Scientist: The target is a bacterial response regulator receiver protein: MKSIDILIADDEPHIVRALSFIFSKAGFVVDTAVNGEEALSKCRSLTPRIAFFDLVMPKLDGIQLCQLIKAETRQQTPYIIILTCKGQDIDKEMCLTAGANDFMTKPFSPKEVMEKVRFLLGEE

The starting binder is a nanobody: QVQLQESGGGLVQAGGSLRLSCAASGSISSNAIYTWYRQAPGKQREWVATMFYNGTIVYASSVEGRFTLSRDNAKNTVYLQMNSLKPEDTAVYYCNLIEGKKGYWGQGTQVTVSS

Backbone model:
């Protein structure tokens, strides 16, 4: 079974490209998804350690995706970071109840994003 | 304490139909999430369709328009109506139920679509 470090799911291509570039340059194994169906499939097949899910995506939204992934009782689940926009009205309690672990607001700095990932993965 | 039993699988010719059932035993809240997955030999388990607690139903792209998910609350049963079946639909179909933070799985029912 092939595993990856990070999965990035967002239907905005520039977000996917930016995050993928940042993490790939740092040596992480990254894959991407442009909708919730693709993201669910890749979470099951690639078992990422960290997953970034945009809150709003086609097919399965970020909350629905969390609900389906966290129901996998016999497999390791990723640490899920929900991507939000500044000013977006978010029910964080609903996201946390669904299984989200953290949130990050767009736009994000490369430094902030990298620091969070390195901390979560316990890198040294 | 929930147990799931799938039924309705079998052998069918391409273009045919089958209806799968997933009966849940025990006390099930109205907030349950029902999902069908399938797994073909040598392939990863694939998401098919989900009914969320608010009644929203979402289908995988490969089955949308051909499969219909429905629920009978009086019988604690969900159904997957599969029309216009294709050989690539051949798989073991698994029912999954999420209630709160607990997930429950059935043992699966085989669907075989001959060309």
């Amino acid at each position: 079974m092939k595993s990856i470090d990070i999965l990035i799911a967002d239907d905005e291509p520039h977000i996917v490209r930016a995050l993928s570039f940042i993490f790939s340059k740092a040596g992480f194994v990254v894959d991407t998804a442009v909708n919730g169906e693709e993201a669910l499939s890749k979470c099951r097949s690639l078992t990422p350690r960290i997953a970034f899910f945009d809150l709003v995506m086609p097919k399965l939204d970020g909350i629905q995706l969390c609900q389906l992934i966290k129901a996998e009782t016999r497999q390791q689940t990723p640490y899920i970071i929900i991507l939000t926009c500044k000013g977006q009205d978010i029910d964080k309690e609903m996201c946390l109840t669904a299984g989200a672990n953290d949130f990050m607001t767009k736009p994000f700095s490369p430094k902030e994003v990298m620091e969070k990932v390195r901390f979560l993965l316990g890198e040294e | 304490q929930v147990q799931l039993q799938e039924s309705g699988g079998g052998l069918v010719q391409a273009g045919g139909s089958l209806r799968l059932s997933c009966a849940a035993s025990g006390s099930i809240s109205s907030n349950a999430i029902y999902t069908w997955y399938r797994q073909a030999p040598g392939k990863q388990r694939e998401w098919v369709a989900t009914m969320f607690y608010n009644g929203t139903i979402v289908y995988a792209s490969s089955v949308e328009g051909r499969f219909t998910l429905s629920r009978d609350n009086a019988k604690n049963t969900v159904y997957l109506q599969m029309n216009s079946l294709k050989p690539e639909d051949t798989a073991v179909y698994y029912c999954n139920l999420i209630e709160g933070k607990k997930g429950y799985w059935g043992q699966g029912t085989q669907v075989t679509v001959s060309s």

Numbering each chain sequentially, how does it sit?

Colleague: All structures and binding outcomes here are computed estimates, and none has been measured. The binder's Trp47, Phe52 and Val58 gather around target Leu60, with Phe52 also reaching target Gln64 and Leu68. Binder Ile33 rests on target Gln67, and binder Ile98 on target Leu68 and Ala71. In the framework, Ser61 hydrogen-bonds to target Glu37, and Glu64 forms a salt bridge with target Lys59.

Scientist: Which binds more strongly, I33H+I98D or the starting design?

Colleague: The starting design, by a wide predicted margin. The variant has no reliable pose, so its contacts are unknown. Aspartate beside the target's nonpolar Leu68 and Ala71 may be costly, though histidine could contribute too.

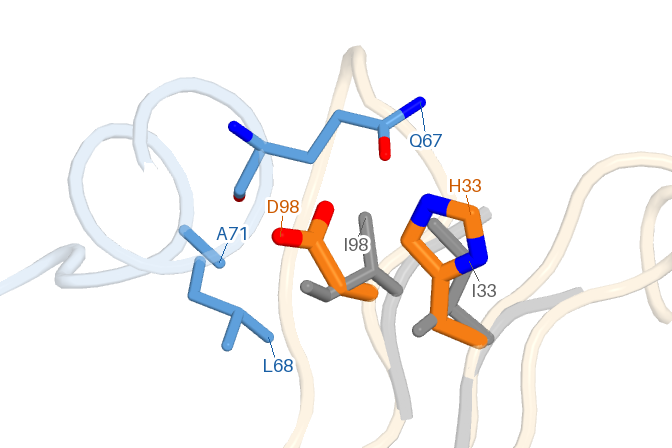
I33H+I98D overlaid on the earlier pose near target Gln67, Leu68 and Ala71, with old side chains gray, new ones orange and target residues blue. Throughout, dashed lines are the polar contacts of just the one model drawn; the discussion ignores those that don't recur across predictions.

Scientist: Suppose I33L+T50D+F52M were introduced. What would happen?

Colleague: Binding is predicted to weaken sharply, with no clear placement. CDR2 loses its ring against target Leu60 and Leu68 and gains a charge where Thr50 grazed the latter. Either could disrupt hydrophobic packing.

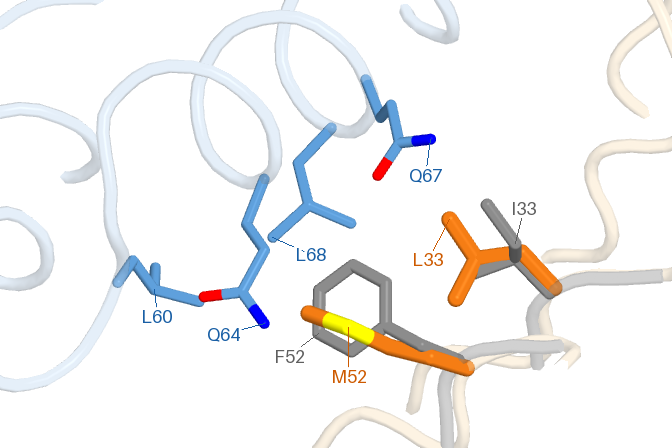
F52M and I33L overlaid on the earlier pose, with target Leu60, Gln64, Gln67 and Leu68.

Scientist: Does I33N+V58L hold on as well as before?

Colleague: No, far less well in the prediction, and its pose is uncertain. Asparagine makes the contact with target Gln67 polar, while leucine may be too long for valine's place on target Leu60.

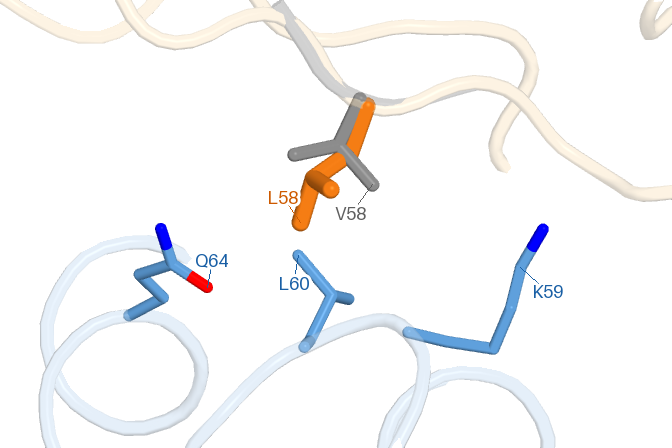
V58L overlaid on the earlier pose, with target Lys59, Leu60 and Gln64.

Scientist: How does Y59A+I98E rank against the starting design?

Colleague: Predicted binding is much weaker, without a dependable pose. Binder Tyr59 contacts target Lys59 through a backbone hydrogen bond, which alanine could also make. Suspicion therefore falls more on another acid at binder position 98.

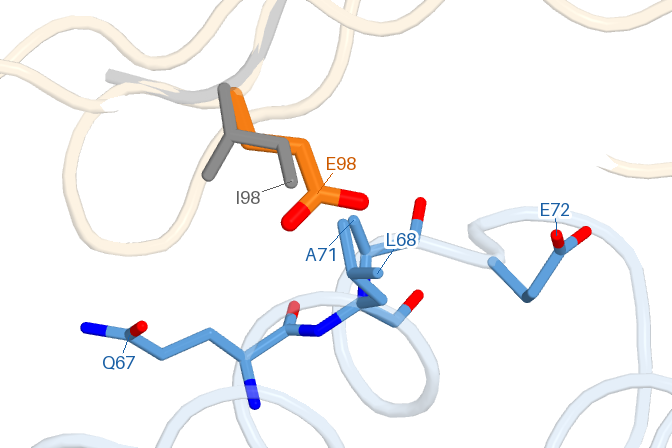
I98E overlaid on the earlier pose, with target Gln67, Leu68, Ala71 and Glu72.

Scientist: What would T56K+I98M do to binding?

Colleague: It is predicted to improve, making this the best design so far. In CDR3, Met98 lies against target Lys70 and Ala71, where isoleucine met Leu68 and Ala71, and binder Thr50 now settles onto target Leu68. Binder position 56 only brushes target Gln64 before and after, so methionine's flexible reach seems the likelier cause. Both mutations carry forward.

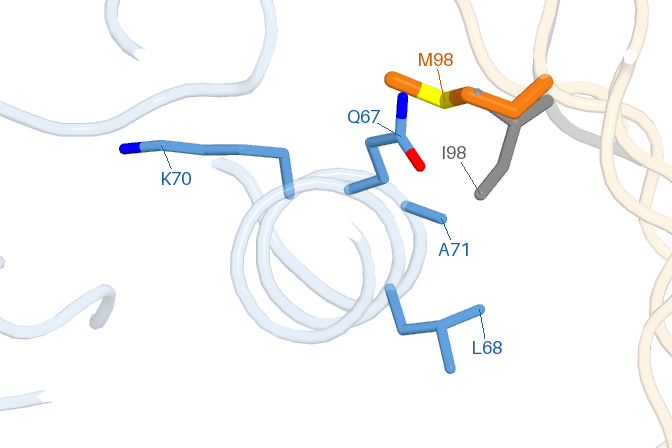
I98M with target Gln67, Leu68, Lys70 and Ala71.

Scientist: With I33L+F52L+V58L added, does it hold on as well?

Colleague: No, modelled binding drops steeply, and no convincing pose emerges. All three positions stay hydrophobic, which suggests that shape also matters against target Gln67, Leu60 and Leu68.

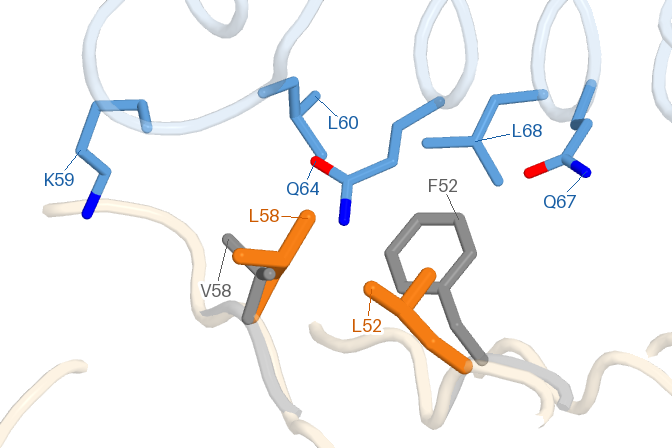
F52L and V58L overlaid on the earlier pose, with target Lys59, Leu60, Gln64, Gln67 and Leu68.

Scientist: Which is stronger, Y53S+K101Q or the best design so far?

Colleague: The variant is predicted stronger, and both mutations stay. In CDR3, Lys101 had no lasting contact, whereas Gln101 hydrogen-bonds to target Lys70. A neutral amide plausibly suits that lysine better than another positive charge. In CDR2, serine gives up only tyrosine's glancing contacts with target Gln67 and Met94.

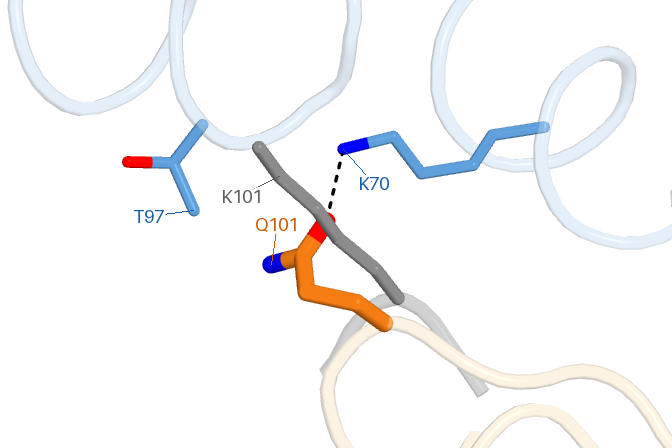
K101Q with target Lys70 and Thr97.

Scientist: Suppose T50V+V58A were introduced?

Colleague: Expected binding would weaken greatly. Binder Val50 keeps threonine's contact with target Leu68, but Ala58 scarcely reaches target Leu60, probably leaving a gap. The framework also loses hydrogen bonds, from Tyr37 to target Glu72 and from the Arg45 backbone to target Arg44.

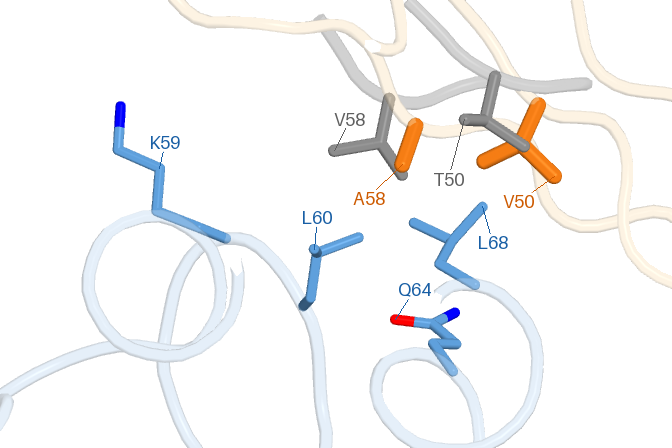
T50V+V58A with target Lys59, Leu60, Gln64 and Leu68.

Scientist: Does I33G+T50D hold the target as well?

Colleague: No, it is predicted to bind far more weakly and cannot be placed reliably. Glycine removes the side chain resting on target Gln67, and aspartate would put a charge against target Leu68. Both could hurt.

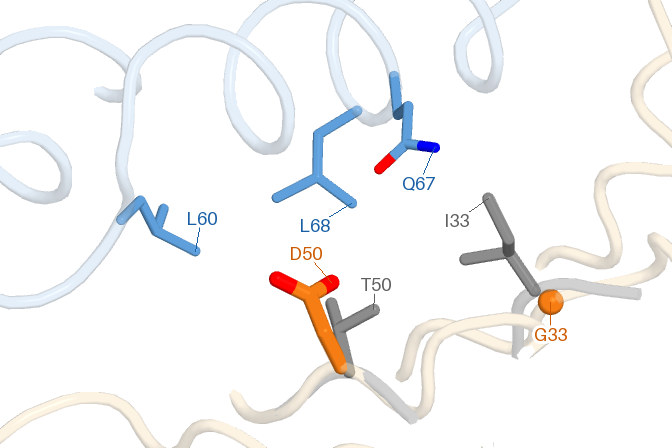
I33G+T50D overlaid on the earlier pose, with target Leu60, Gln67 and Leu68.

Scientist: How does N96F+M98Q+Q101T compare with the best design so far?

Colleague: It falls far behind in predicted binding. In CDR3, Phe96 still touches target Ala71 but cannot make asparagine's hydrogen bond to its backbone. Binder Gln98 loses methionine's contact with target Lys70, and Thr101 merely grazes that lysine where glutamine bonded to it. These losses may add up.

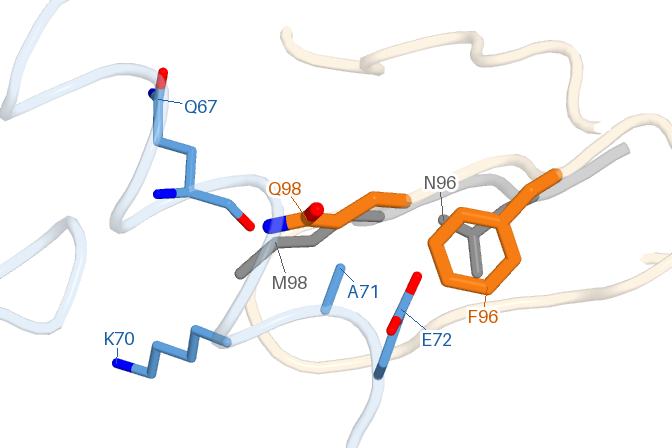
M98Q and N96F with target Gln67, Lys70, Ala71 and Glu72.

Scientist: What would happen with T50Q+Q101I?

Colleague: A large loss of binding is predicted, with no settled pose. Isoleucine cannot supply the side-chain hydrogen bond to target Lys70, and glutamine may crowd the spot where binder Thr50 meets target Leu68.

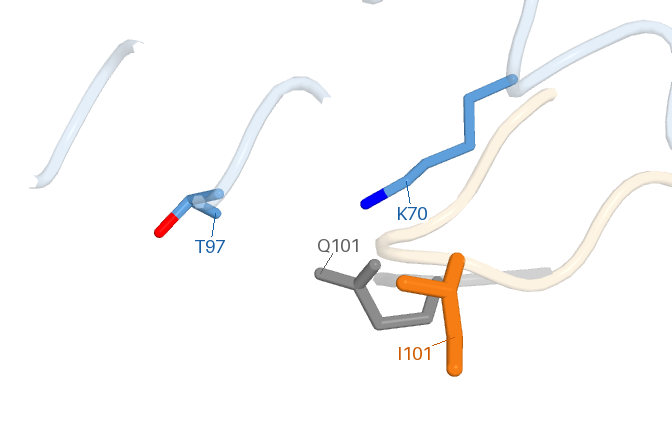
Q101I overlaid on the earlier pose, with target Lys70 and Thr97.

Scientist: Does T35F+F52W+V58I keep the same grip?

Colleague: No, its computed grip is much weaker and its placement unclear. All three side chains grow near target Leu60 or Leu68, the latter only skimmed by CDR1's Thr35, so crowding is a reasonable guess.

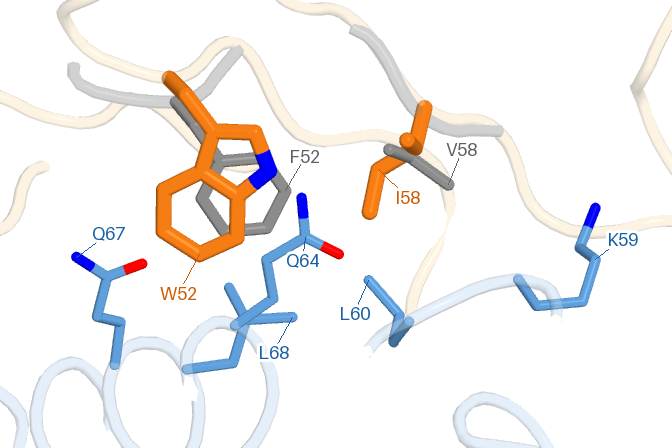
F52W and V58I overlaid on the earlier pose, with target Lys59, Leu60, Gln64, Gln67 and Leu68.

Scientist: Which binds more strongly, F52S+N96V+Q101T or the best design so far?

Colleague: The best design so far, by a large predicted margin. The variant lacks a trustworthy pose. It gives up the ring on the target's leucines, along with the amides that bond to target Ala71 and Lys70, and any of these could matter.

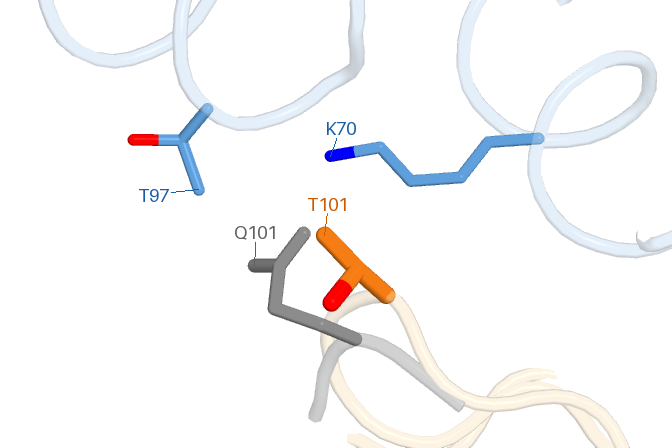
Q101T overlaid on the earlier pose, with target Lys70 and Thr97.

Scientist: Suppose Y34M+I57L+G100D went in. What then?

Colleague: Binding is expected to improve, and all three carry forward. These positions, one in each CDR, make no stable target contact before or after, so their own contacts don't explain it. The effect may be indirect: binder Gln101 now lies against target Lys70 and binder Trp105 hydrogen-bonds to the backbone of target Glu72, although binder Trp47 leaves target Leu68.

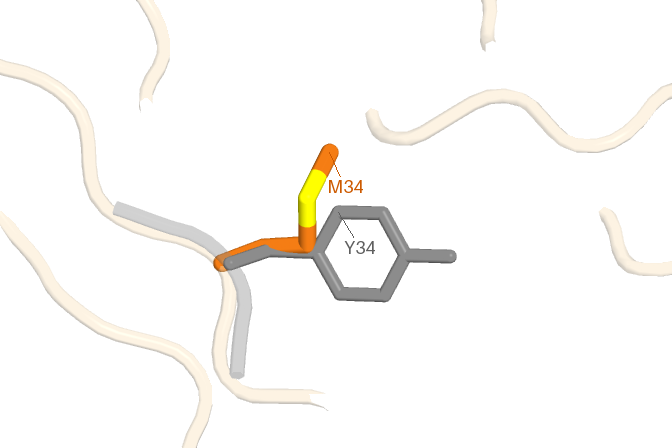
Y34M, with no target residue close enough to draw.

Scientist: Does A32V+Q101K hold on as well as that design?

Colleague: No, it is predicted to hold less well. CDR1 position 32 has no steady contact either way. Binder Lys101 still rests against target Lys70, but the like charges may repel. Binder Trp105 loses its hydrogen bond, and Asn96 its packing against target Ala71.

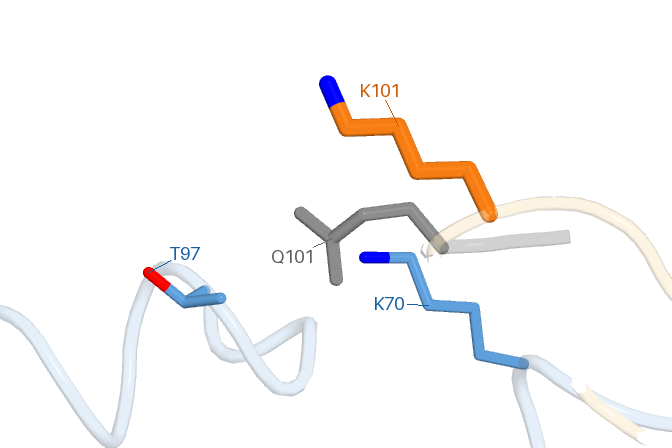
Q101K with target Lys70 and Thr97.

Scientist: How does A32V+M98I+K102E rank against the best design so far?

Colleague: Lower in predicted binding. Binder Ile98 keeps target Ala71 but loses Lys70, consistent with methionine's length helping, and the hydrogen bonds from binder Asn96 and Trp105 disappear. Binder positions 32 and 102 make no lasting contact before or after, but could act indirectly.

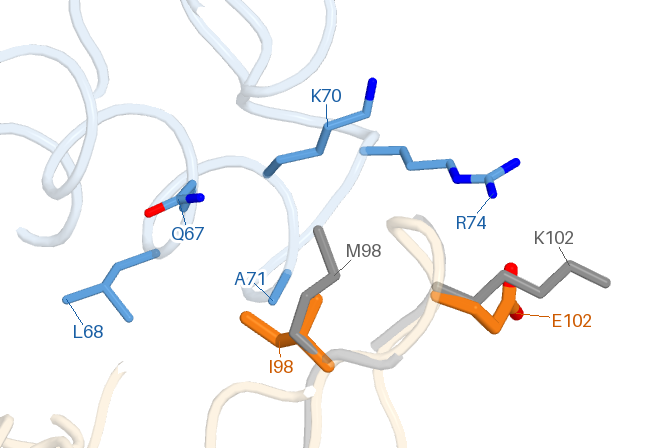
M98I and K102E with target Gln67, Leu68, Lys70, Ala71 and Arg74.

Scientist: Which design is best overall?

Colleague: The one carrying Y34M+Y53S+T56K+I57L+I98M+G100D+K101Q, which has a confidently modelled interface and is predicted to bind far better than the start: QVQLQESGGGLVQAGGSLRLSCAASGSISSNAIMTWYRQAPGKQREWVATMFSNGKLVYASSVEGRFTLSRDNAKNTVYLQMNSLKPEDTAVYYCNLMEDQKGYWGQGTQVTVSS

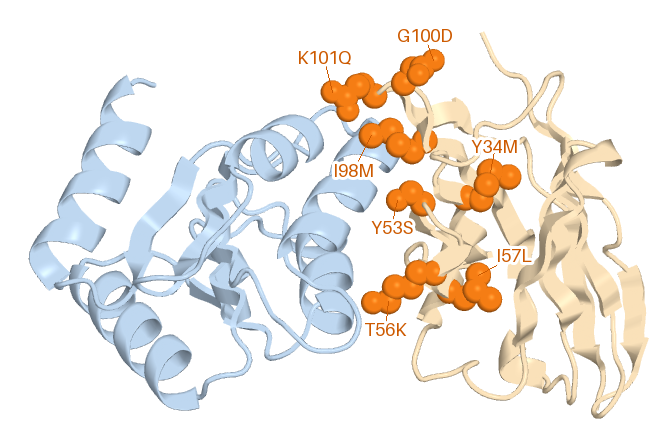
The final complex, with the target pale blue, the binder pale orange and side chains that differ from the start as orange spheres.

Scientist: So what does this target want from a binder?

Colleague: The predictions favor a close, uncharged fit over target Leu60 and Leu68, provided by the binder's aromatic Trp47 and Phe52 and compact Thr50 and Val58, with Ile33 against target Gln67. In CDR3, they favor long, nonpolar Met98 across target Lys70 and Ala71, Asn96 bonding to that alanine's backbone, and neutral Gln101 beside that lysine. Polar contacts surround this core: binder Tyr37 and Trp105 with target Glu72, binder Ser61 with target Glu37, and binder Glu64 with target Lys59.

They disfavor designs with acids at binder positions 50 or 98, reshaped side chains at 33, 52 or 58, or lost amides at 96 and 101. Because every design changes several residues at once, each single-position preference remains an inference.